# Design review: a minibinder for a muconolactone isomerase domain

The target is a muconolactone isomerase domain-containing protein from Hyphomicrobiales.

Target sequence: MIGAGAGVAQPAPTPTTKILAIGTLNPGVDQAKALAILPNEARETVELYLTGKIDQWYSRQDRRGVVFLLNVTDPAAAHDMLEKLPLGQAHLMSFELIPVGPISPLRLLEGMKSP

Starting binder: QRLRLLEAFSAVKDDRSPENIDIAILVYGVQFYFPNKEIKSFEDFLKLVKEFGLTGISEEEIREIYEELFVN

In silico complex, binder last:
Amino acid sequence: MIGAGAGVAQPAPTPTTKILAIGTLNPGVDQAKALAILPNEARETVELYLTGKIDQWYSRQDRRGVVFLLNVTDPAAAHDMLEKLPLGQAHLMSFELIPVGPISPLRLLEGMKSP
Amino acid sequence: QRLRLLEAFSAVKDDRSPENIDIAILVYGVQFYFPNKEIKSFEDFLKLVKEFGLTGISEEEIREIYEELFVN
Repeated sequence: MIGAGAGVAQPAPTPTTKILAIGTLNPGVDQAKALAILPNEARETVELYLTGKIDQWYSRQDRRGVVFLLNVTDPAAAHDMLEKLPLGQAHLMSFELIPVGPISPLRLLEGMKSP
Repeated sequence: QRLRLLEAFSAVKDDRSPENIDIAILVYGVQFYFPNKEIKSFEDFLKLVKEFGLTGISEEEIREIYEELFVN
């Protein structure tokens, strides 16, 4: 009845395949200061997109900010990459980083029925 | 047509001409900071674009971007 060696006791964790980065312009930011940085921020962010670091990108509709789906999978590397952008260097923007991977619920049931 | 601006980011991946790069920079920067139609006139938009220092796009293209993002 028990599936021998099928990973039933310990299915592998779903791998991290992307990082979701939720970016917020910090509260109370001087708008004139942020707008002065905007052109360089855009240039550097487009470079991340063109070099494959950013897979998809979205403007936030609830506040000033962005959501990126990153191809970088190490949260520390993603943090460092985003902090090098001009708004991060100026301490005007912050990101919440959420590592994500594919949903695999059906594979968790495999250990109950060994082929 | 003006709807080609919706493909600006795909275009820059396929063709990294100075024009396509400048369009991507402008569209990203503007949509990041002004997602809710906050720019009220083409003249205000043009002043913002001049601060970007972009030389690869014409005023006609800038007007098309403005209309797509803030009028249409």

Every structure and binding effect described here is predicted by computation, not measured.

## The first and second helices

Round 1 makes the edit D14->K in the binder's first helix, and predicted affinity stays about level. Neither aspartate nor lysine keeps steady contact with the target, which probably explains why reversing the charge matters so little. The starting binder remains the template, the design on which edits are made until a variant improves on it.

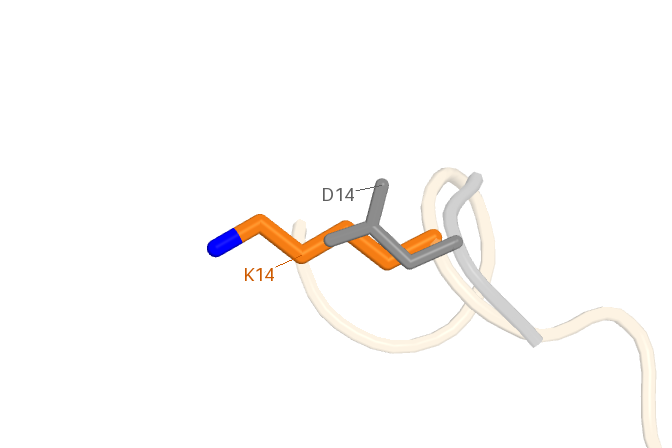
D14->K, with no target residue near enough to draw; close-ups show old side chains in gray, new ones in orange and target residues in blue. Throughout, dashed lines are the polar contacts of just the one model drawn; some don't hold up in repeat predictions, and the text doesn't count them.

Round 2 tries G29->R in the second helix, and predicted affinity falls sharply. The glycine only grazes target L38 and A42, while the arginine variant cannot be placed reliably on the target. There may be no room here for a long, charged side chain.

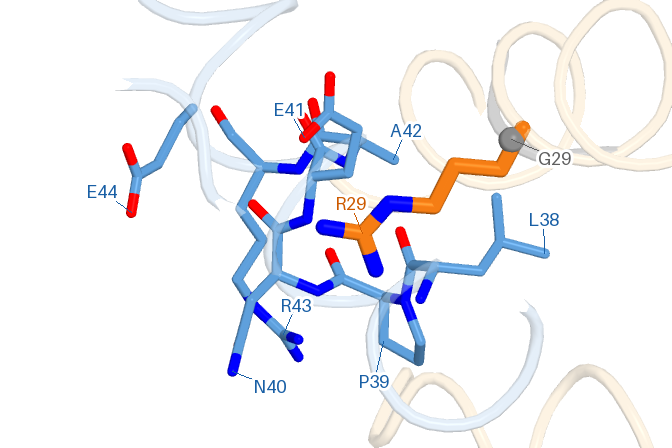
G29->R laid onto the earlier design's pose, beside target L38 through E44.

With I25->Y in round 3, predicted affinity again falls steeply. From the second helix, the isoleucine rests against A42, R43 and V46 on a target helix. Tyrosine leaves the binding mode uncertain, suggesting that its ring is too bulky for the space between the helices.

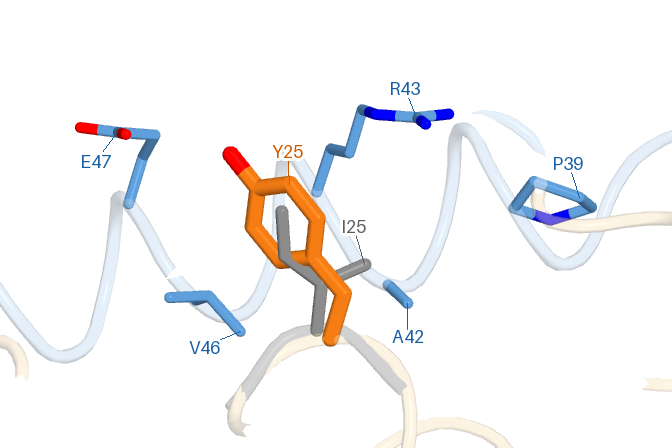
I25->Y with target P39, A42, R43, V46 and E47.

Round 4 brings Y28->L to the same binder helix, and predicted affinity falls. Leucine keeps the tyrosine's contacts with target A42, T45 and W57 but does not reach V66 or F68. Nearby, binder F32 loses target G65, and binder Y33 loses target A34 and its backbone hydrogen bond to R64. The cost may lie in these disturbed neighbors as much as in the missing ring.

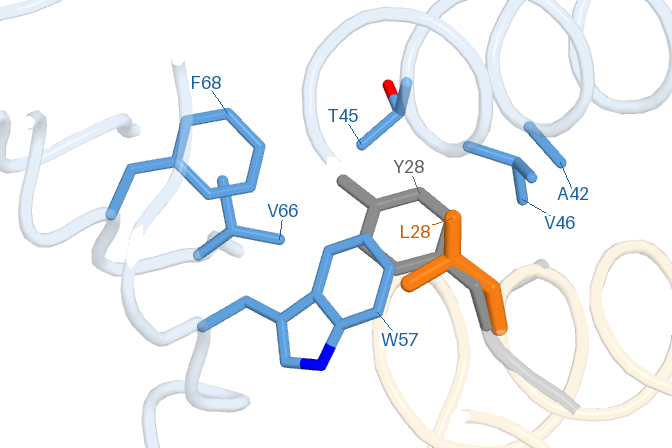
Y28->L among target A42, T45, W57, V66 and F68.

Round 5 makes Y33->M at the end of the second helix, and predicted affinity rises. Methionine retains the contacts with target L25, A34, L35, L38 and R64, including the backbone hydrogen bond to R64, and adds target Q31. Binder F32 gains target L25, although binder E38 gives up its salt bridge to target R64. A flexible nonpolar chain may fit this leucine-rich patch better than a rigid ring does. This variant becomes the template.

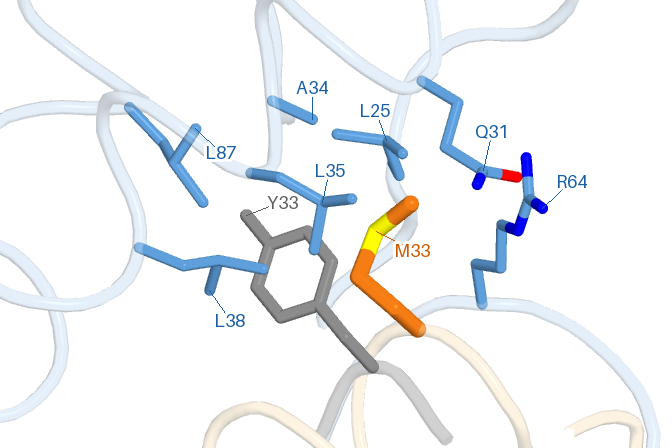
Y33->M with target L25, Q31, A34, L35, L38 and R64.

After A24->W in round 6, predicted affinity falls. The alanine, on the second helix, only brushes target V46, whereas tryptophan lies against V46, Y49, L50 and W57. Binder V12 loses target L50, however, so the large ring may win its contacts by crowding out the first helix.

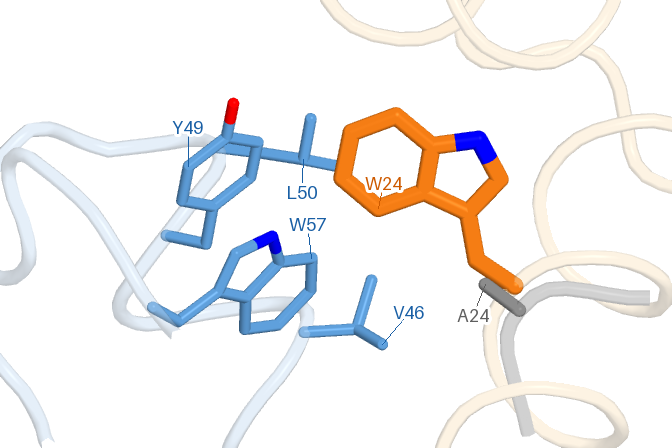
A24->W beside target V46, Y49, L50 and W57.

Round 7 tests F32->I in the second helix, and predicted affinity falls. Phenylalanine sits in a pocket formed by target L25, L38, G65, V66, L87 and M93, with a hydrogen bond between its backbone and that of G65. Isoleucine keeps only L38 and V66, and binder M33 no longer rests against target R64. The shorter, branched side chain probably underfills the pocket.

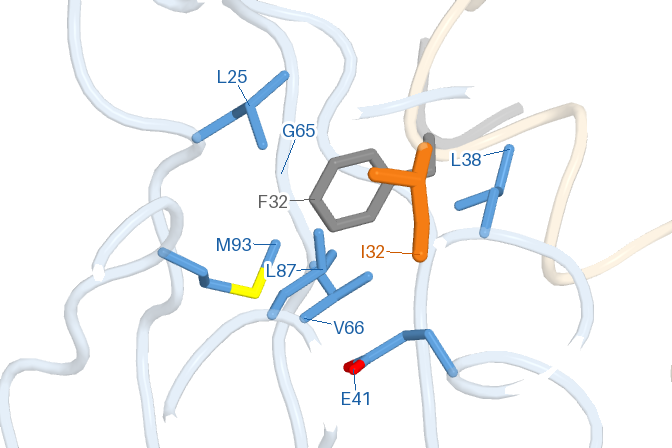
F32->I among target L25, L38, G65, V66, L87 and M93.

## The first helix and its loop against target Y49, L50 and W57

Round 8 places R16->L in the loop after the first helix, and predicted affinity falls a long way. Both side chains touch target L50, while binder Y28 loses target T45 and F68. These changes do not readily explain so large a fall.

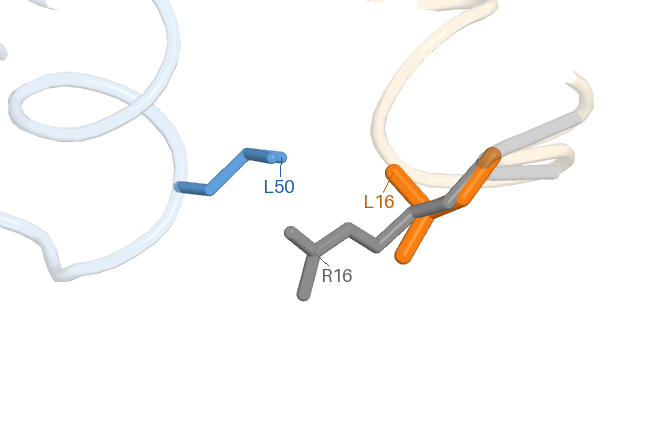
R16->L next to target L50.

In round 9, F9->L in the first helix brings a rise in predicted affinity. Leucine stays against target Y49 and W57 but lets go of V46, and binder Y28 loses target T45 and F68. The contacts alone do not explain the gain, though a smaller hydrophobic side chain may sit more easily beside the target's aromatic rings. The template now carries L9 and M33.

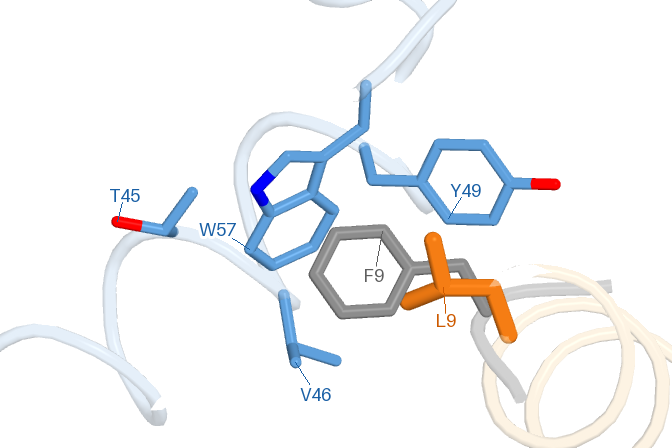
F9->L with target T45, V46, Y49 and W57.

Round 10 makes L5->F near the start of that helix, and predicted affinity falls. Either residue touches target W57. Farther off, binder F32 trades target V66 for R64 and binder P35 loses target R63, hinting that the ring shifts how the binder sits.

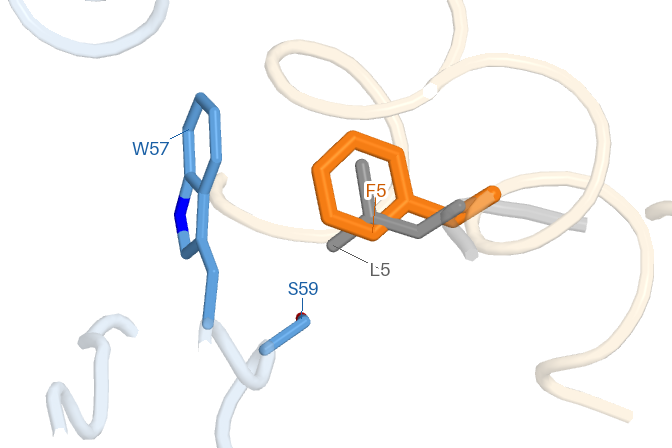
L5->F beside target W57 and S59.

K13->P follows in round 11, with a large fall in predicted affinity. Lysine lies along target Y49 and L50, whereas proline makes no lasting contact. Binder L9 also loses target Y49, though binder P35 gains target R64. Proline lacks the amide hydrogen needed for helical hydrogen bonding and probably distorts the first helix.

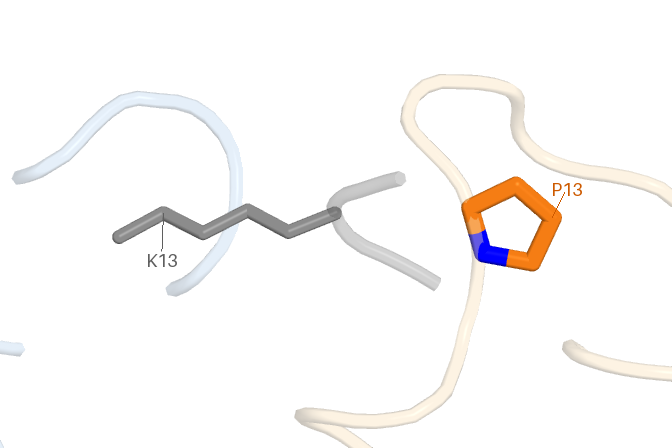
K13->P with the old binder laid onto the new pose and no target residue close enough to draw.

## Target S59, the hydrophobic pocket and the L50 patch

Round 12 shortens a second-helix side chain with Q31->N, and predicted affinity falls. Both amides touch target S59 and nothing changes elsewhere, so the contacts leave this result unexplained.

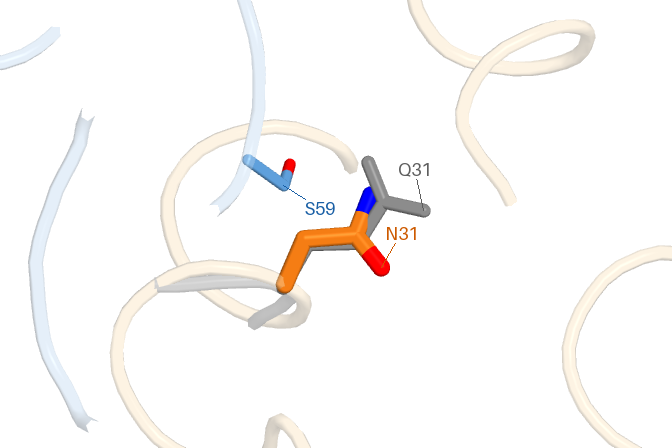
Binder Q31->N beside target S59.

When round 13 makes F32->K, predicted affinity falls sharply. Lysine keeps target L38, V66 and M93, forms a salt bridge with E41 and makes a backbone hydrogen bond with G65, but it loses L25 and L87. Contacts elsewhere shift in both directions. The salt bridge probably cannot repay the cost of putting a charge in a largely nonpolar pocket, and like isoleucine, lysine does not cover the surface that the ring does.

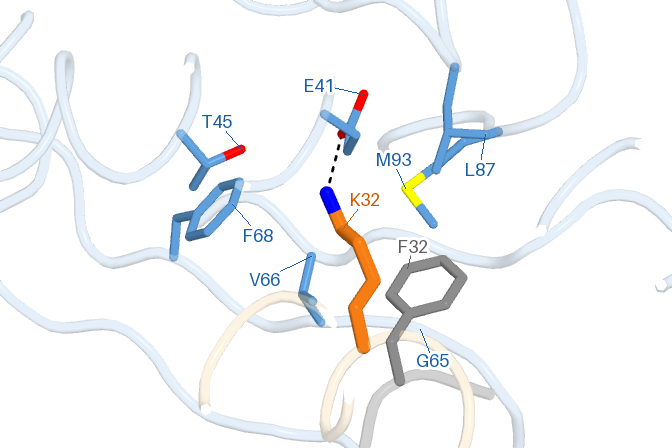
F32->K among target E41, G65, V66, L87 and M93.

Round 14 tries V12->L in the first helix, and predicted affinity falls. Valine sits against target L50, while leucine only skims V46, Y49 and L50. The compact valine seems the better shape for this patch.

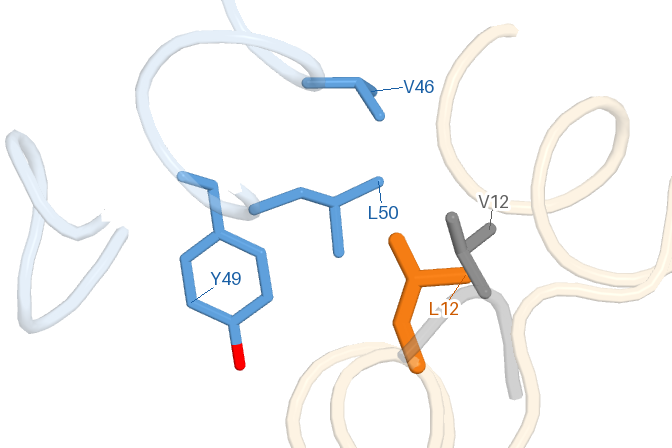
V12->L with target V46, Y49 and L50.

## Across both helices

Round 15 combines L5->F, L9->W and I21->R, and predicted affinity falls steeply. Binder F5 loses the leucine's hold on target W57, while binder W9 touches W57 but no longer target Y49. On the second helix, position 21 swaps a glancing contact with target R43 for equally faint ones with V46 and L50. Added bulk on the first helix may reseat the binder, as its second helix gains target T45 and V46 while the following loop loses target Q31 and Q61. No single edit can be assigned the whole fall.

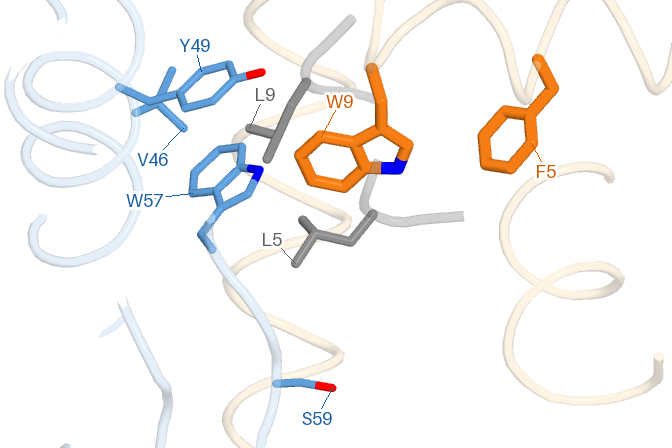
L9->W and L5->F with target V46, Y49, W57 and S59.

In round 16, I25->V, Q31->N and M33->F arrive together, and predicted affinity falls. Binder V25 and N31 keep their predecessors' contacts, but F33 loses target A34. Binder D22 gains a salt bridge to target R43, while binder F34 and P35 part from target Q31, Q61 and R63. Q31->N is unfavorable by itself, so the effects of the other edits remain uncertain.

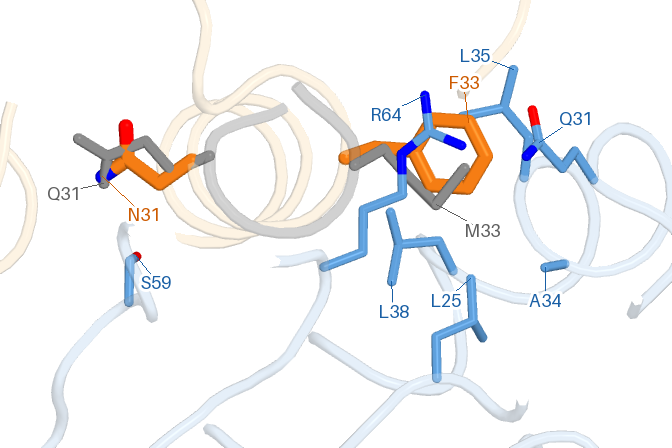
Binder M33->F and Q31->N with target L25, Q31, A34, L35, L38, S59 and R64.

Round 17 joins L6->Q, I21->R and Y28->S, and predicted affinity rises. Where leucine only grazes target W57 from the first helix, glutamine hydrogen-bonds to the W57 backbone and rests against target Y58. Binder R21 has no steady partner, and binder S28 keeps target W57 while giving up A42 and V66. Binder L5 gains target S59, the backbone of binder L9 hydrogen-bonds to target Y49, and binder R16 bonds to the backbone of target L50. Binder I25, F34 and P35 lose target P39, Q31 and Q61, respectively.

Glutamine's amide suits the backbone of a target strand, and serine may leave room for the first helix to settle in a way that leucine at position 28 does not. None of the edits is tested alone, so the credit belongs to the group, and all three enter the template.

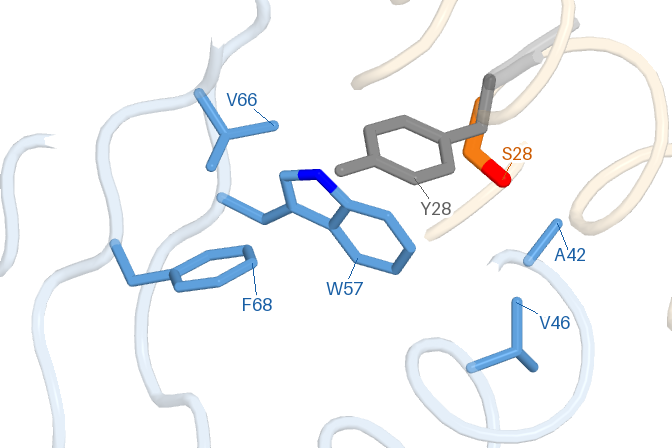
Y28->S with target A42, V46, W57, V66 and F68.

Round 18 applies L5->F, V12->L and Q31->N, and predicted affinity falls. The edited positions keep their target partners: W57, Y58 and S59 for position 5, L50 for position 12 and S59 for position 31. Binder I25 loses target V46. The contacts explain little, but each edit is also unfavorable alone on the previous template.

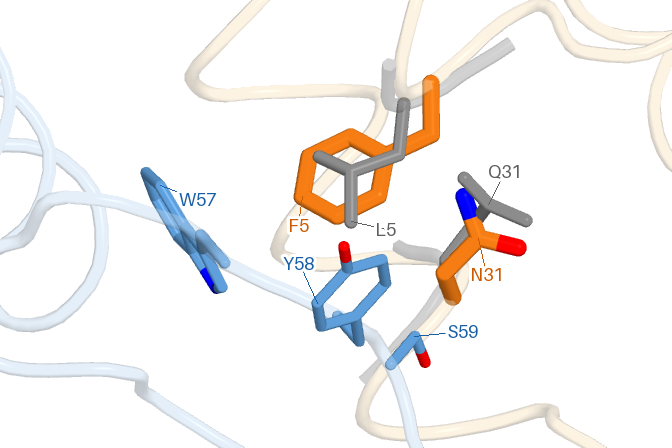
Binder L5->F and Q31->N beside target W57, Y58 and S59.

## The whole interface

The best design is the template from round 17, carrying L6->Q, F9->L, I21->R, Y28->S and Y33->M. Its predicted affinity is far above that of the starting binder, and its interface is modelled with confidence.

Final binder: QRLRLQEALSAVKDDRSPENRDIAILVSGVQFMFPNKEIKSFEDFLKLVKEFGLTGISEEEIREIYEELFVN

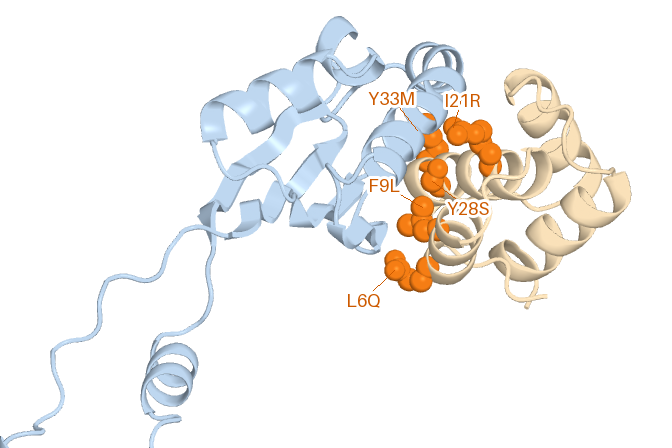
The final complex, with the target in pale blue, the binder in pale orange and side chains that differ from the start as orange spheres.

On the binder's second helix, the predictions favor a well-fitted hydrophobic face. Position 32 prefers phenylalanine in the pocket lined by target L25, L38, V66, L87 and M93. Position 33 prefers a flexible methionine against target A34 and L35, with its backbone bonded to target R64. Isoleucine at 25 and glycine at 29 suit the close approach to the target helix around A42. Binder F34 and F52 also contribute contacts, but their preferences are untested.

Along the first helix, the predictions favor modest aliphatic side chains, with binder L5, L9 and V12 covering target W57, Y49 and L50. Binder K13 and R16 are worth keeping, as is binder Q31 beside target S59. Binder Q6 adds a hydrogen bond to the target backbone, though it is supported only in combination with R21 and S28.

The predictions disfavor the bulkier residues tried at binder positions 5, 12, 24, 25 and 29, along with proline at 13, leucine at 16 or 28, asparagine at 31, and isoleucine or lysine at 32. Overall, they favor keeping the pocket filled with an aromatic ring and limiting bulk where the binder's helices lie against the target.